Mutational analysis of a minibinder against a GntR family transcriptional regulator

The binder covers an exposed β-strand and a neighbouring, partly hydrophobic loop on a GntR family transcriptional regulator from Streptomycetaceae. The starting design, an 85-residue minibinder, pairs its first strand with the target strand and lays a helix against the loop. All structures and binding outcomes here are computed predictions, and none comes from an experiment.

Target sequence: MLAKQGRGYFVRDQEPPRPLVRLAGTTGPDTTGLAEQGVTPSWRSQSTTEAASPQIAERLGIAPEDPVMHTSYVYLVDGEPGYLAESWEPMAVTGQALIVLPEAGPYSGIGIAARMARIGIEVGEPVEQVSARNLTRAEAQALALLPGVPALAIRRTHYDQATGRPVETADLVLPGERWATRYGRPPGA

Starting binder sequence: SIFKYLSSSSKIRLYRPEDGEQVLILEYEDKDGETRYLVFYNEDGKFKADSLRDEDGNIIQKYDPDEITLTIEEIKLLIVWIVSQ

Predicted starting complex, target first:
Amino acid sequence: MLAKQGRGYFVRDQEPPRPLVRLAGTTGPDTTGLAEQGVTPSWRSQSTTEAASPQIAERLGIAPEDPVMHTSYVYLVDGEPGYLAESWEPMAVTGQALIVLPEAGPYSGIGIAARMARIGIEVGEPVEQVSARNLTRAEAQALALLPGVPALAIRRTHYDQATGRPVETADLVLPGERWATRYGRPPGA
Amino acid sequence: SIFKYLSSSSKIRLYRPEDGEQVLILEYEDKDGETRYLVFYNEDGKFKADSLRDEDGNIIQKYDPDEITLTIEEIKLLIVWIVSQ
């Protein structure tokens, strides 16, 4: 930005980030509230089994290399990449059940709480840890953004309410120029 | 059947596109050690085999839609078998 001859520079205002409502419900993929904002949410995903990394194993309370179902998501807003998620579910929880593939057939789009309810597991509100970091090169490419763009990183874990066992852990990446997280509701809303 | 070649190194991948049918890909090694991808599309709640492909994605064989099908239950059983090896 450069001023010359005493002239100021006009800096275009950026559009404010959209709110992504957290902990507001248990329905569907993590797109709650977007339709109310006139946004057409969608996603693409890839699910596969893999051996748990030491970090994922610790988060899930399982042994390293124990099998997990890993699902990667690209959430789209009006057909454009909006934010990313990775989710890991231990096969010890879901492997004997029809819900083992999160986005397969009739289970597509119903979300973790509804899927777990199909096998008698009640999950509550997840535990979320929110931090800031820059997008990695791969994340920026997937989001059609430059590397180094700041993002909110959310580490989320769902627990079986009856046993306290982790049943799913996830990493969400929200570009800060696109998203703000919102917690709570105004009274009477 | 083609499922007799599955081993612990096999993988099942499910792709859900934003605007198309779900795709299930079964990756395995055939008896000669060659990597193969068996591709299924979801039609009316069943995954129907479309093609067998080599590691470069070239079609080796096409299937008629009802020739090989997988229900969600059968996919679950395959996943359980693969991870239990």
């Amino acid at each position: 930005m450069l001023a010359k001859q005493g002239r100021g520079y006009f800096v275009r205002d950026q559009e404010p980030p959209r709110p992504l409502v957290r902990l507001a419900g248990t329905t569907g993929p993590d797109t709650t509230g977007l339709a109310e904002q006139g946004v057409t949410p969608s996603w693409r995903s890839q699910s596969t089994t893999e051996a748990a990394s030491p970090q994922i194993a610790e988060r899930l309370g399982i042994a390293p290399e124990d099998p997990v179902m890993h699902t990667s998501y690209v959430y789209l807003v009006d057909g454009e990449p909006g934010y990313l998620a990775e989710s890991w579910e231990p096969m010890a929880v879901t492997g004997q059940a029809l819900i083992v593939l999160p986005e397969a057939g009739p289970y597509s789009g119903i979300g973790i709480a509804a899927r777990m309810a199909r096998i008698g597991i009640e999950v509550g509100e997840p535990v979320e840890q929110v931090s800031a970091r820059n997008l990695t090169r791969a994340e920026a490419q997937a989001l059609a953004l430059l590397p180094g763009v700041p993002a909110l990183a959310i580490r989320r874990t769902h627990y079986d309410q009856a046993t306290g066992r982790p049943v799913e852990t996830a990493d969400l990446v929200l570009p800060g120029e696109r998203w703000a997280t919102r917690y709570g509701r105004p009274p009477g809303a | 059947s083609i499922f007799k070649y599955l081993s612990s190194s096999s993988k099942i991948r499910l792709y859900r596109p934003e605007d198309g049918e779900q795709v299930l890909i079964l990756e395995y090694e055939d008896k000669d050690g060659e990597t193969r991808y068996l591709v299924f599309y979801n039609e009316d709640g069943k995954f129907k085999a479309d093609s067998l492909r080599d590691e470069d994605g070239n079609i080796i064989q096409k299937y008629d839609p009802d020739e090989i099908t997988l229900t969600i239950e059968e996919i679950k059983l395959l996943i359980v078998w693969i991870v239990s090896q």

Round 1 mutates binder Arg16 to Leu in the first strand. The arginine pairs its backbone with target Ser45, rests against Trp43, and hydrogen-bonds to Ser108 and the Trp43 backbone. Predicted affinity decreases sharply, and the starting design remains the parent, the best design so far. The variant cannot be placed reliably, possibly because leucine has no side-chain groups for hydrogen bonding.

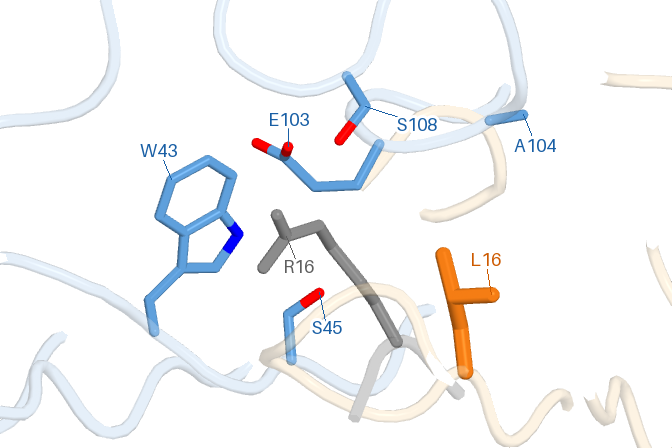
Arg16 (gray) to Leu (orange), overlaid on the parent's pose, with target Trp43, Ser45 and Ser108 in blue. These views use one predicted model apiece and draw its polar contacts as dashes; the text goes by what most predictions agree on, which may be fewer bonds.

Round 2 changes Glu18 to Arg in a binder loop, where the glutamate forms a salt bridge with target Arg44 and contacts target Leu76. The variant is a far poorer predicted binder and is discarded. No dependable binding mode emerges, and repulsion between the new positive charge and Arg44 is a likely cause.

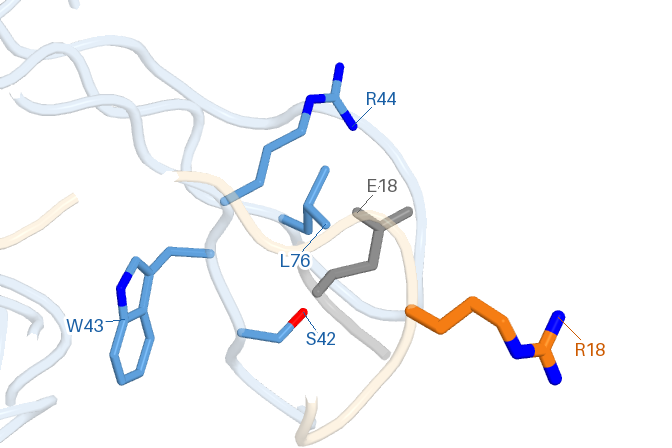
Glu18 to Arg, overlaid on the parent's pose, with target Arg44 and Leu76.

Round 3 mutates Gln22 to His, replacing a binder loop residue that hydrogen-bonds to the backbone of target Glu103 and Gly105. The mutation is predicted to destabilize the complex greatly and is dropped. The binder's position becomes uncertain. A rigid ring may be unable to reach the backbone groups that the flexible glutamine finds.

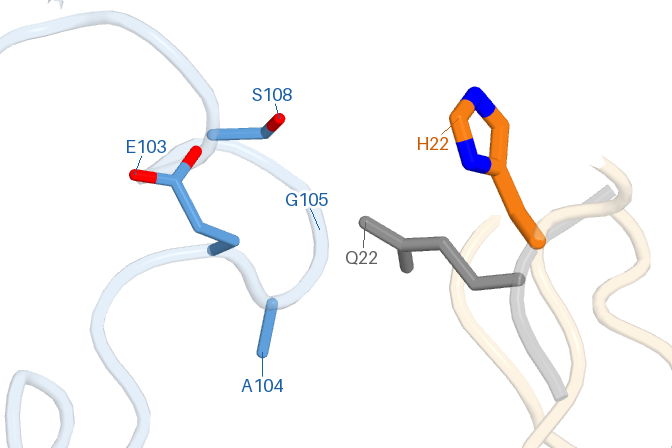
Gln22 to His, overlaid on the parent's pose, with target Glu103 and Gly105.

Round 4 changes Ile72 to Leu in the binder helix, where isoleucine lies against target Leu98 and Ala104. The modelled interaction gets much stronger, and this variant becomes the parent. Leu72 meets target Pro106 and Tyr107 instead, while binder Ile79 loses contact with target Val100. The two side chains are the same size, so the gain probably reflects shape, perhaps aided by leucine's greater preference for helices.

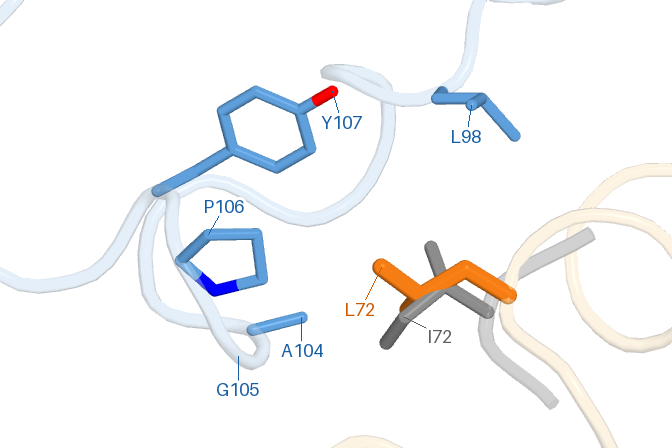
Ile72 to Leu, with target Leu98, Ala104, Pro106 and Tyr107.

Round 5 mutates Arg13 to Ile in the binder's first strand. The arginine only grazes target Gln46, Ser47 and Thr48. Predicted affinity increases, and the mutation is carried forward. Ile13 settles against Gln46, and its β-branched side chain may also steady the strand for pairing with the target.

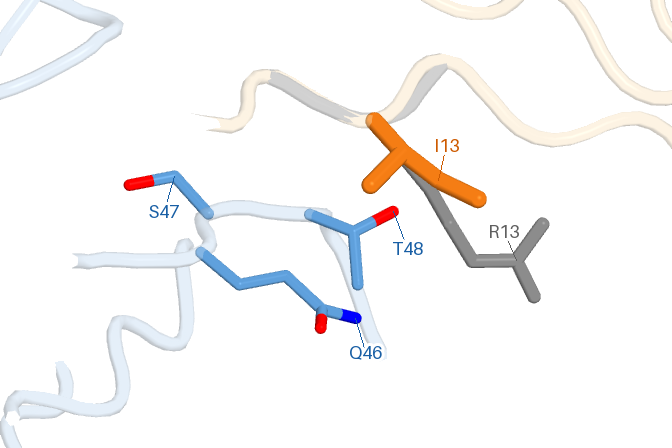
Arg13 to Ile, with target Gln46, Ser47 and Thr48.

Round 6 changes the same position, Ile13 to His, replacing the side chain that contacts target Gln46. The result is a poorer predicted binder, so isoleucine stays. Histidine instead touches and hydrogen-bonds to target Thr48, which apparently does not make up for the Gln46 contact or isoleucine's strand preference.

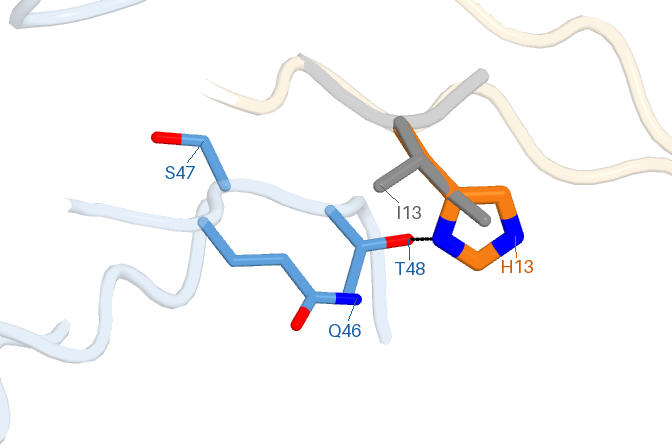
Ile13 to His, with target Gln46 and Thr48.

Round 7 mutates Tyr15 to Ala, at a binder strand position in marginal contact with target Ser45 and Gln46. The modelled interaction gets much weaker, and tyrosine is retained. Alanine makes the same faint contacts, so these do not explain the loss. The ring might support the binder's own structure.

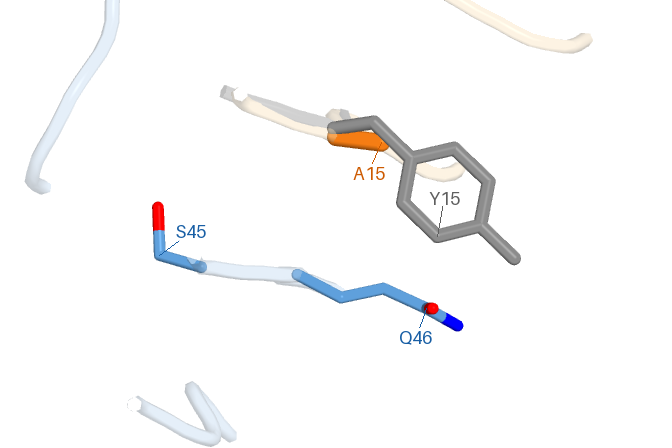
Tyr15 to Ala, with target Ser45 and Gln46.

Round 8 changes binder Ile12 to His. The isoleucine hydrogen-bonds through its backbone to target Thr48. Predicted affinity decreases steeply, leaving the parent unchanged. The variant has no well-defined place on the target. Because histidine could make the same backbone bond, the loss may arise from putting a polar ring where the strand needs a hydrophobic residue.

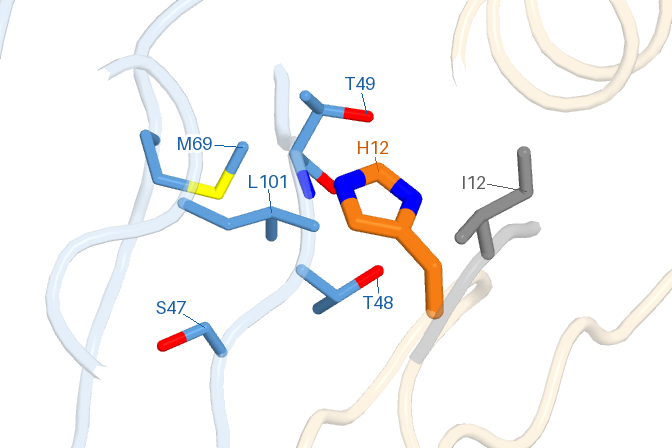
Ile12 to His, overlaid on the parent's pose, with target Thr48, Met69 and Leu101.

Round 9 combines Asn42 to Tyr in the binder's third strand with Val80 to Leu in its helix. Asn42 just reaches target Gly105, and Val80 brushes target Gly95 and Gln96. The pair is predicted to stabilize the complex, and both mutations enter the parent. Tyr42 now rests on Gly105, and Leu80 on Gly95 and Gln96. Target Glu103 gains a contact with binder Leu14 but loses its hydrogen bond from binder Gln22. The larger side chains plausibly fill space over the glycines, although neither mutation can be credited alone.

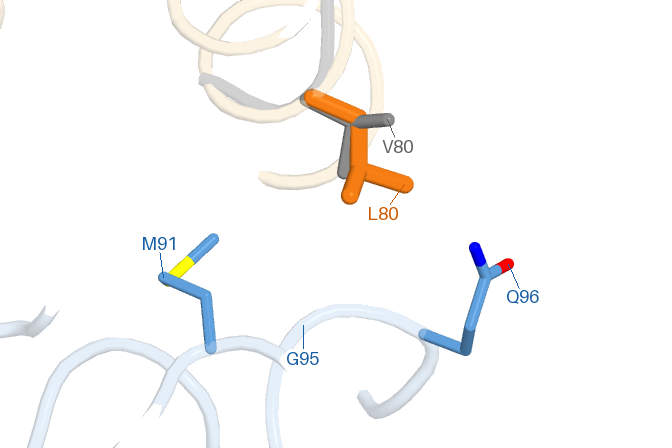
Val80 to Leu, with target Met91, Gly95 and Gln96.

Round 10 mutates binder Glu18 to Met, removing the charge that pairs with target Arg44 beside target Leu76. Predicted affinity is essentially unchanged, and the parent keeps glutamate. Met18 makes no persistent target contact, but binder Asp19 gains a hydrogen bond to target Ser42, and binder Arg16 shifts its packing from target Glu103 to Ser45. The salt bridge thus seems replaceable, which suggests that the positive charge was the main problem in round 2.

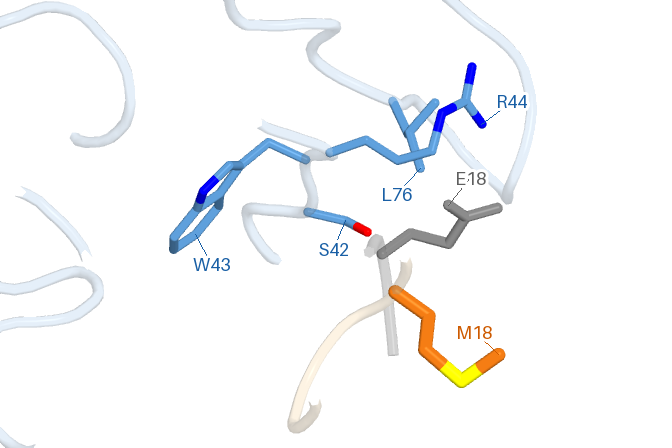
Glu18 to Met, with target Ser42, Arg44 and Leu76.

Round 11 pairs Lys11 to His with Tyr42 to Ser. Binder Lys11 skims target Thr48, while Tyr42 covers target Gly105. The modelled interaction gets weaker, and neither mutation is kept. His11 only brushes target Thr48 and Thr49, and the new serine has no lasting target contact. Binder Leu14 and Gln22 lose packing against the target loop, although Gln22 regains its bond to Glu103. Loss of the tyrosine ring is a plausible cause, but the two effects are not separated.

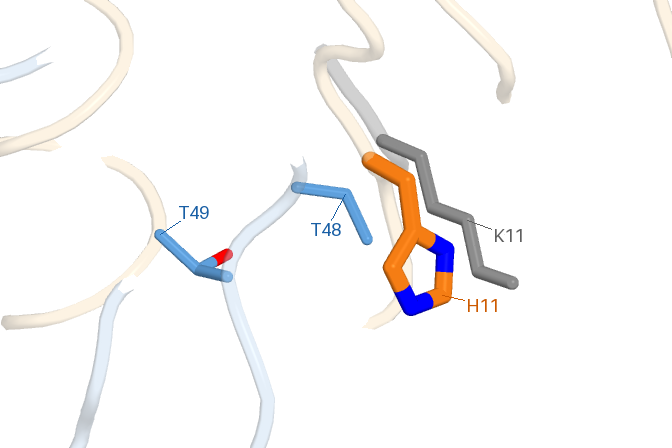
Lys11 to His, with target Thr48 and Thr49.

Round 12 changes binder Gln22 to Asn and Leu24 to Asn. Gln22 contacts target Ala104 and hydrogen-bonds to the Gly105 backbone, while Leu24, in the second strand, lightly touches target Leu101. This variant is a much poorer predicted binder and is set aside. Its placement is unresolved. The shorter amide at position 22 may fall short of the loop, or a polar residue at 24 may disturb hydrophobic packing.

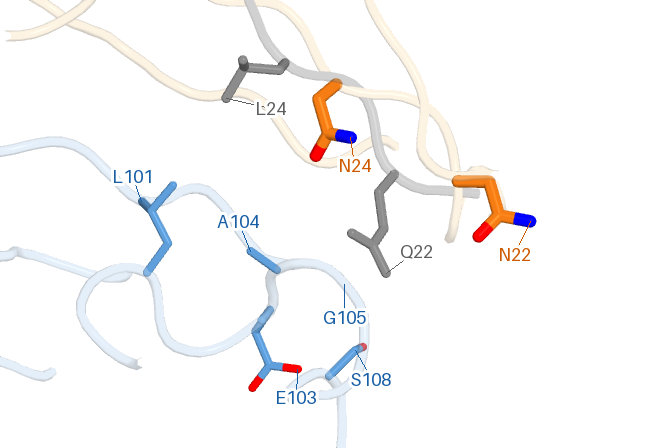
Gln22 to Asn and Leu24 to Asn, overlaid on the parent's pose, with target Leu101, Ala104 and Gly105.

Round 13 mutates Lys76 to Asn in the binder helix. The lysine lies along target Gln96, Ala97 and Val100 and hydrogen-bonds to the Gln96 backbone. The modelled interaction is about as strong as before, so lysine stays. Asn76 bonds to the backbone of target Leu98, Ile99 and Val100. Binder Leu77, Ile79 and Val83 gain hydrophobic contacts, while Leu80 loses target Gln96. One way of holding the loop appears to substitute for another.

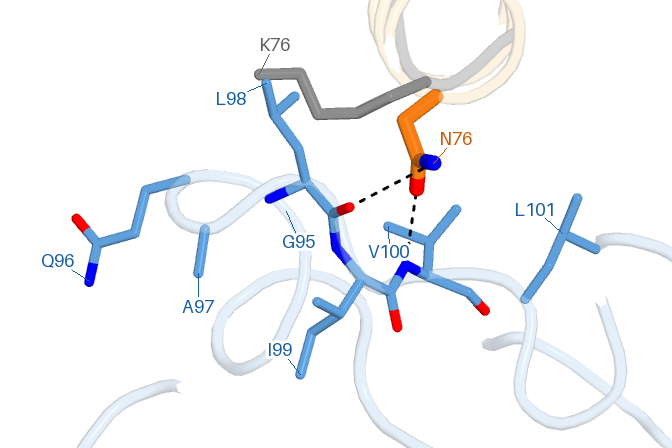
Lys76 to Asn, with the target segment from Gly95 to Leu101.

Round 14 changes Ile79 to Pro, at a binder helix position that sits against target Met91 and Leu101. The mutation is predicted to destabilize the complex severely and is rejected. Pro79 makes no sustained target contact, and binder Lys76 and Leu80 lose some of theirs, despite gains at Ile12 and Gln22. Proline probably distorts the helix as well as removing hydrophobic bulk.

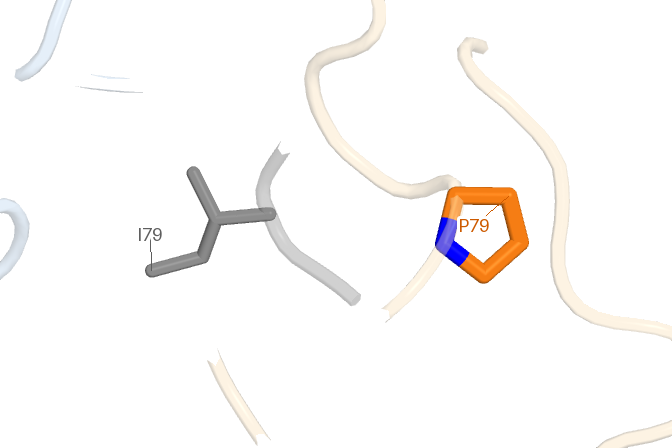
Ile79 to Pro, with the parent binder overlaid on the variant's pose and no target residue drawn.

Round 15 combines binder Arg16 to Met with Glu73 to Val. Arg16 contacts target Trp43 and Glu103 and retains its original hydrogen bonds, while Glu73, in the helix, touches target Leu98. Predicted affinity decreases, and the parent stands. Val73 still meets Leu98. Met16 keeps the Trp43 packing and Ser45 backbone pairing but loses the Glu103 contact and the bonds to Trp43 and Ser108. Those losses may explain the decline, though a contribution from Val73 cannot be excluded.

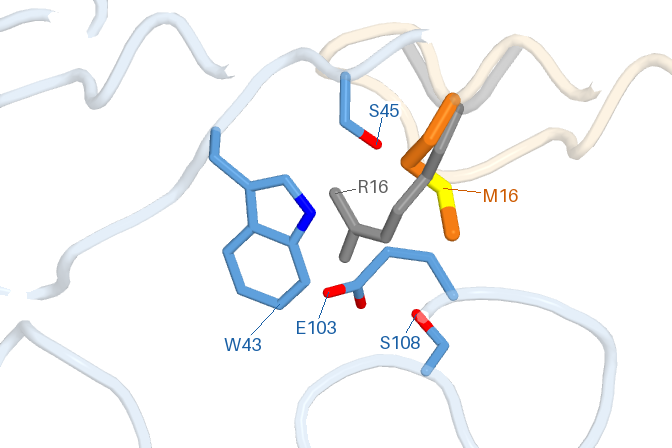
Arg16 to Met, with target Trp43, Ser45, Glu103 and Ser108.

Round 16 pairs binder Arg16 to His with Leu80 to Phe. Arg16 engages target Trp43, Ser45, Glu103 and Ser108, and Leu80 covers target Gly95 and Gln96. Predicted affinity holds roughly level, and neither mutation is adopted. His16 preserves the arginine's contacts except the bond to the Trp43 backbone, which now pairs with binder Glu18. Phe80 packs only against Gln96, and contacts shift at binder Gln22, Lys76 and Ile79. Histidine may be tolerated because it still bonds to Ser108, although the two mutations could also offset each other.

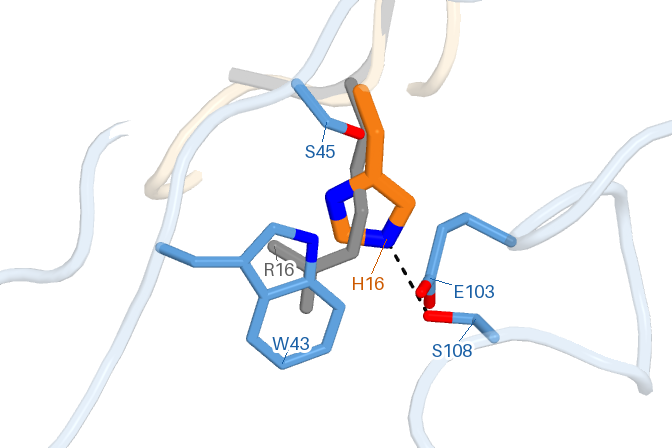
Arg16 to His, with target Trp43, Ser45, Glu103 and Ser108.

The best design is that of round 9, carrying Arg13 to Ile, Asn42 to Tyr, Ile72 to Leu and Val80 to Leu. It is a far better predicted binder than the starting design, and its interface is modelled with confidence.

Final binder sequence: SIFKYLSSSSKIILYRPEDGEQVLILEYEDKDGETRYLVFYYEDGKFKADSLRDEDGNIIQKYDPDEITLTLEEIKLLILWIVSQ

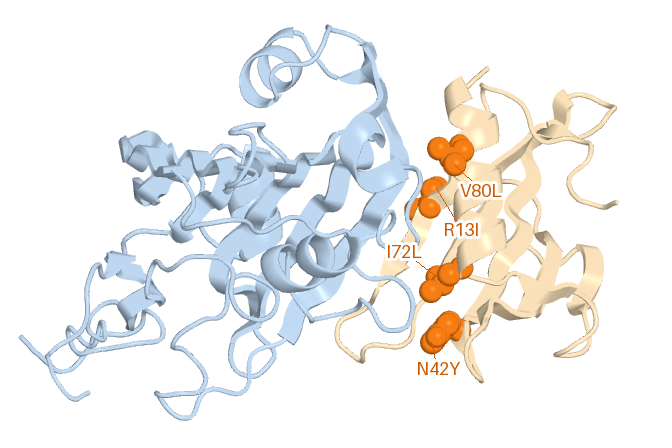
The final complex, with the target in pale blue, the binder in pale orange and side chains that differ from the start as orange spheres.

Along the target strand, the predictions favor a binder strand that hydrogen-bonds through the backbone of Ile12, Leu14 and Arg16, with isoleucine at 13 and tyrosine at 15. Position 16 appears to suit a hydrogen-bonding side chain that reaches target Ser108. Against the target loop and its surroundings, they favor glutamine at binder position 22, leucine at 72, hydrophobic Ile79, and either lysine or asparagine at 76 to bond with the target backbone. Tyr42 and Leu80 are favored as a pair. Binder position 18 tolerates glutamate or methionine, but the predictions disfavor arginine there, next to target Arg44. They also argue against histidine at 12, 13 or 22, alanine at 15, leucine at 16, asparagine at both 22 and 24, and proline at 79 in the helix.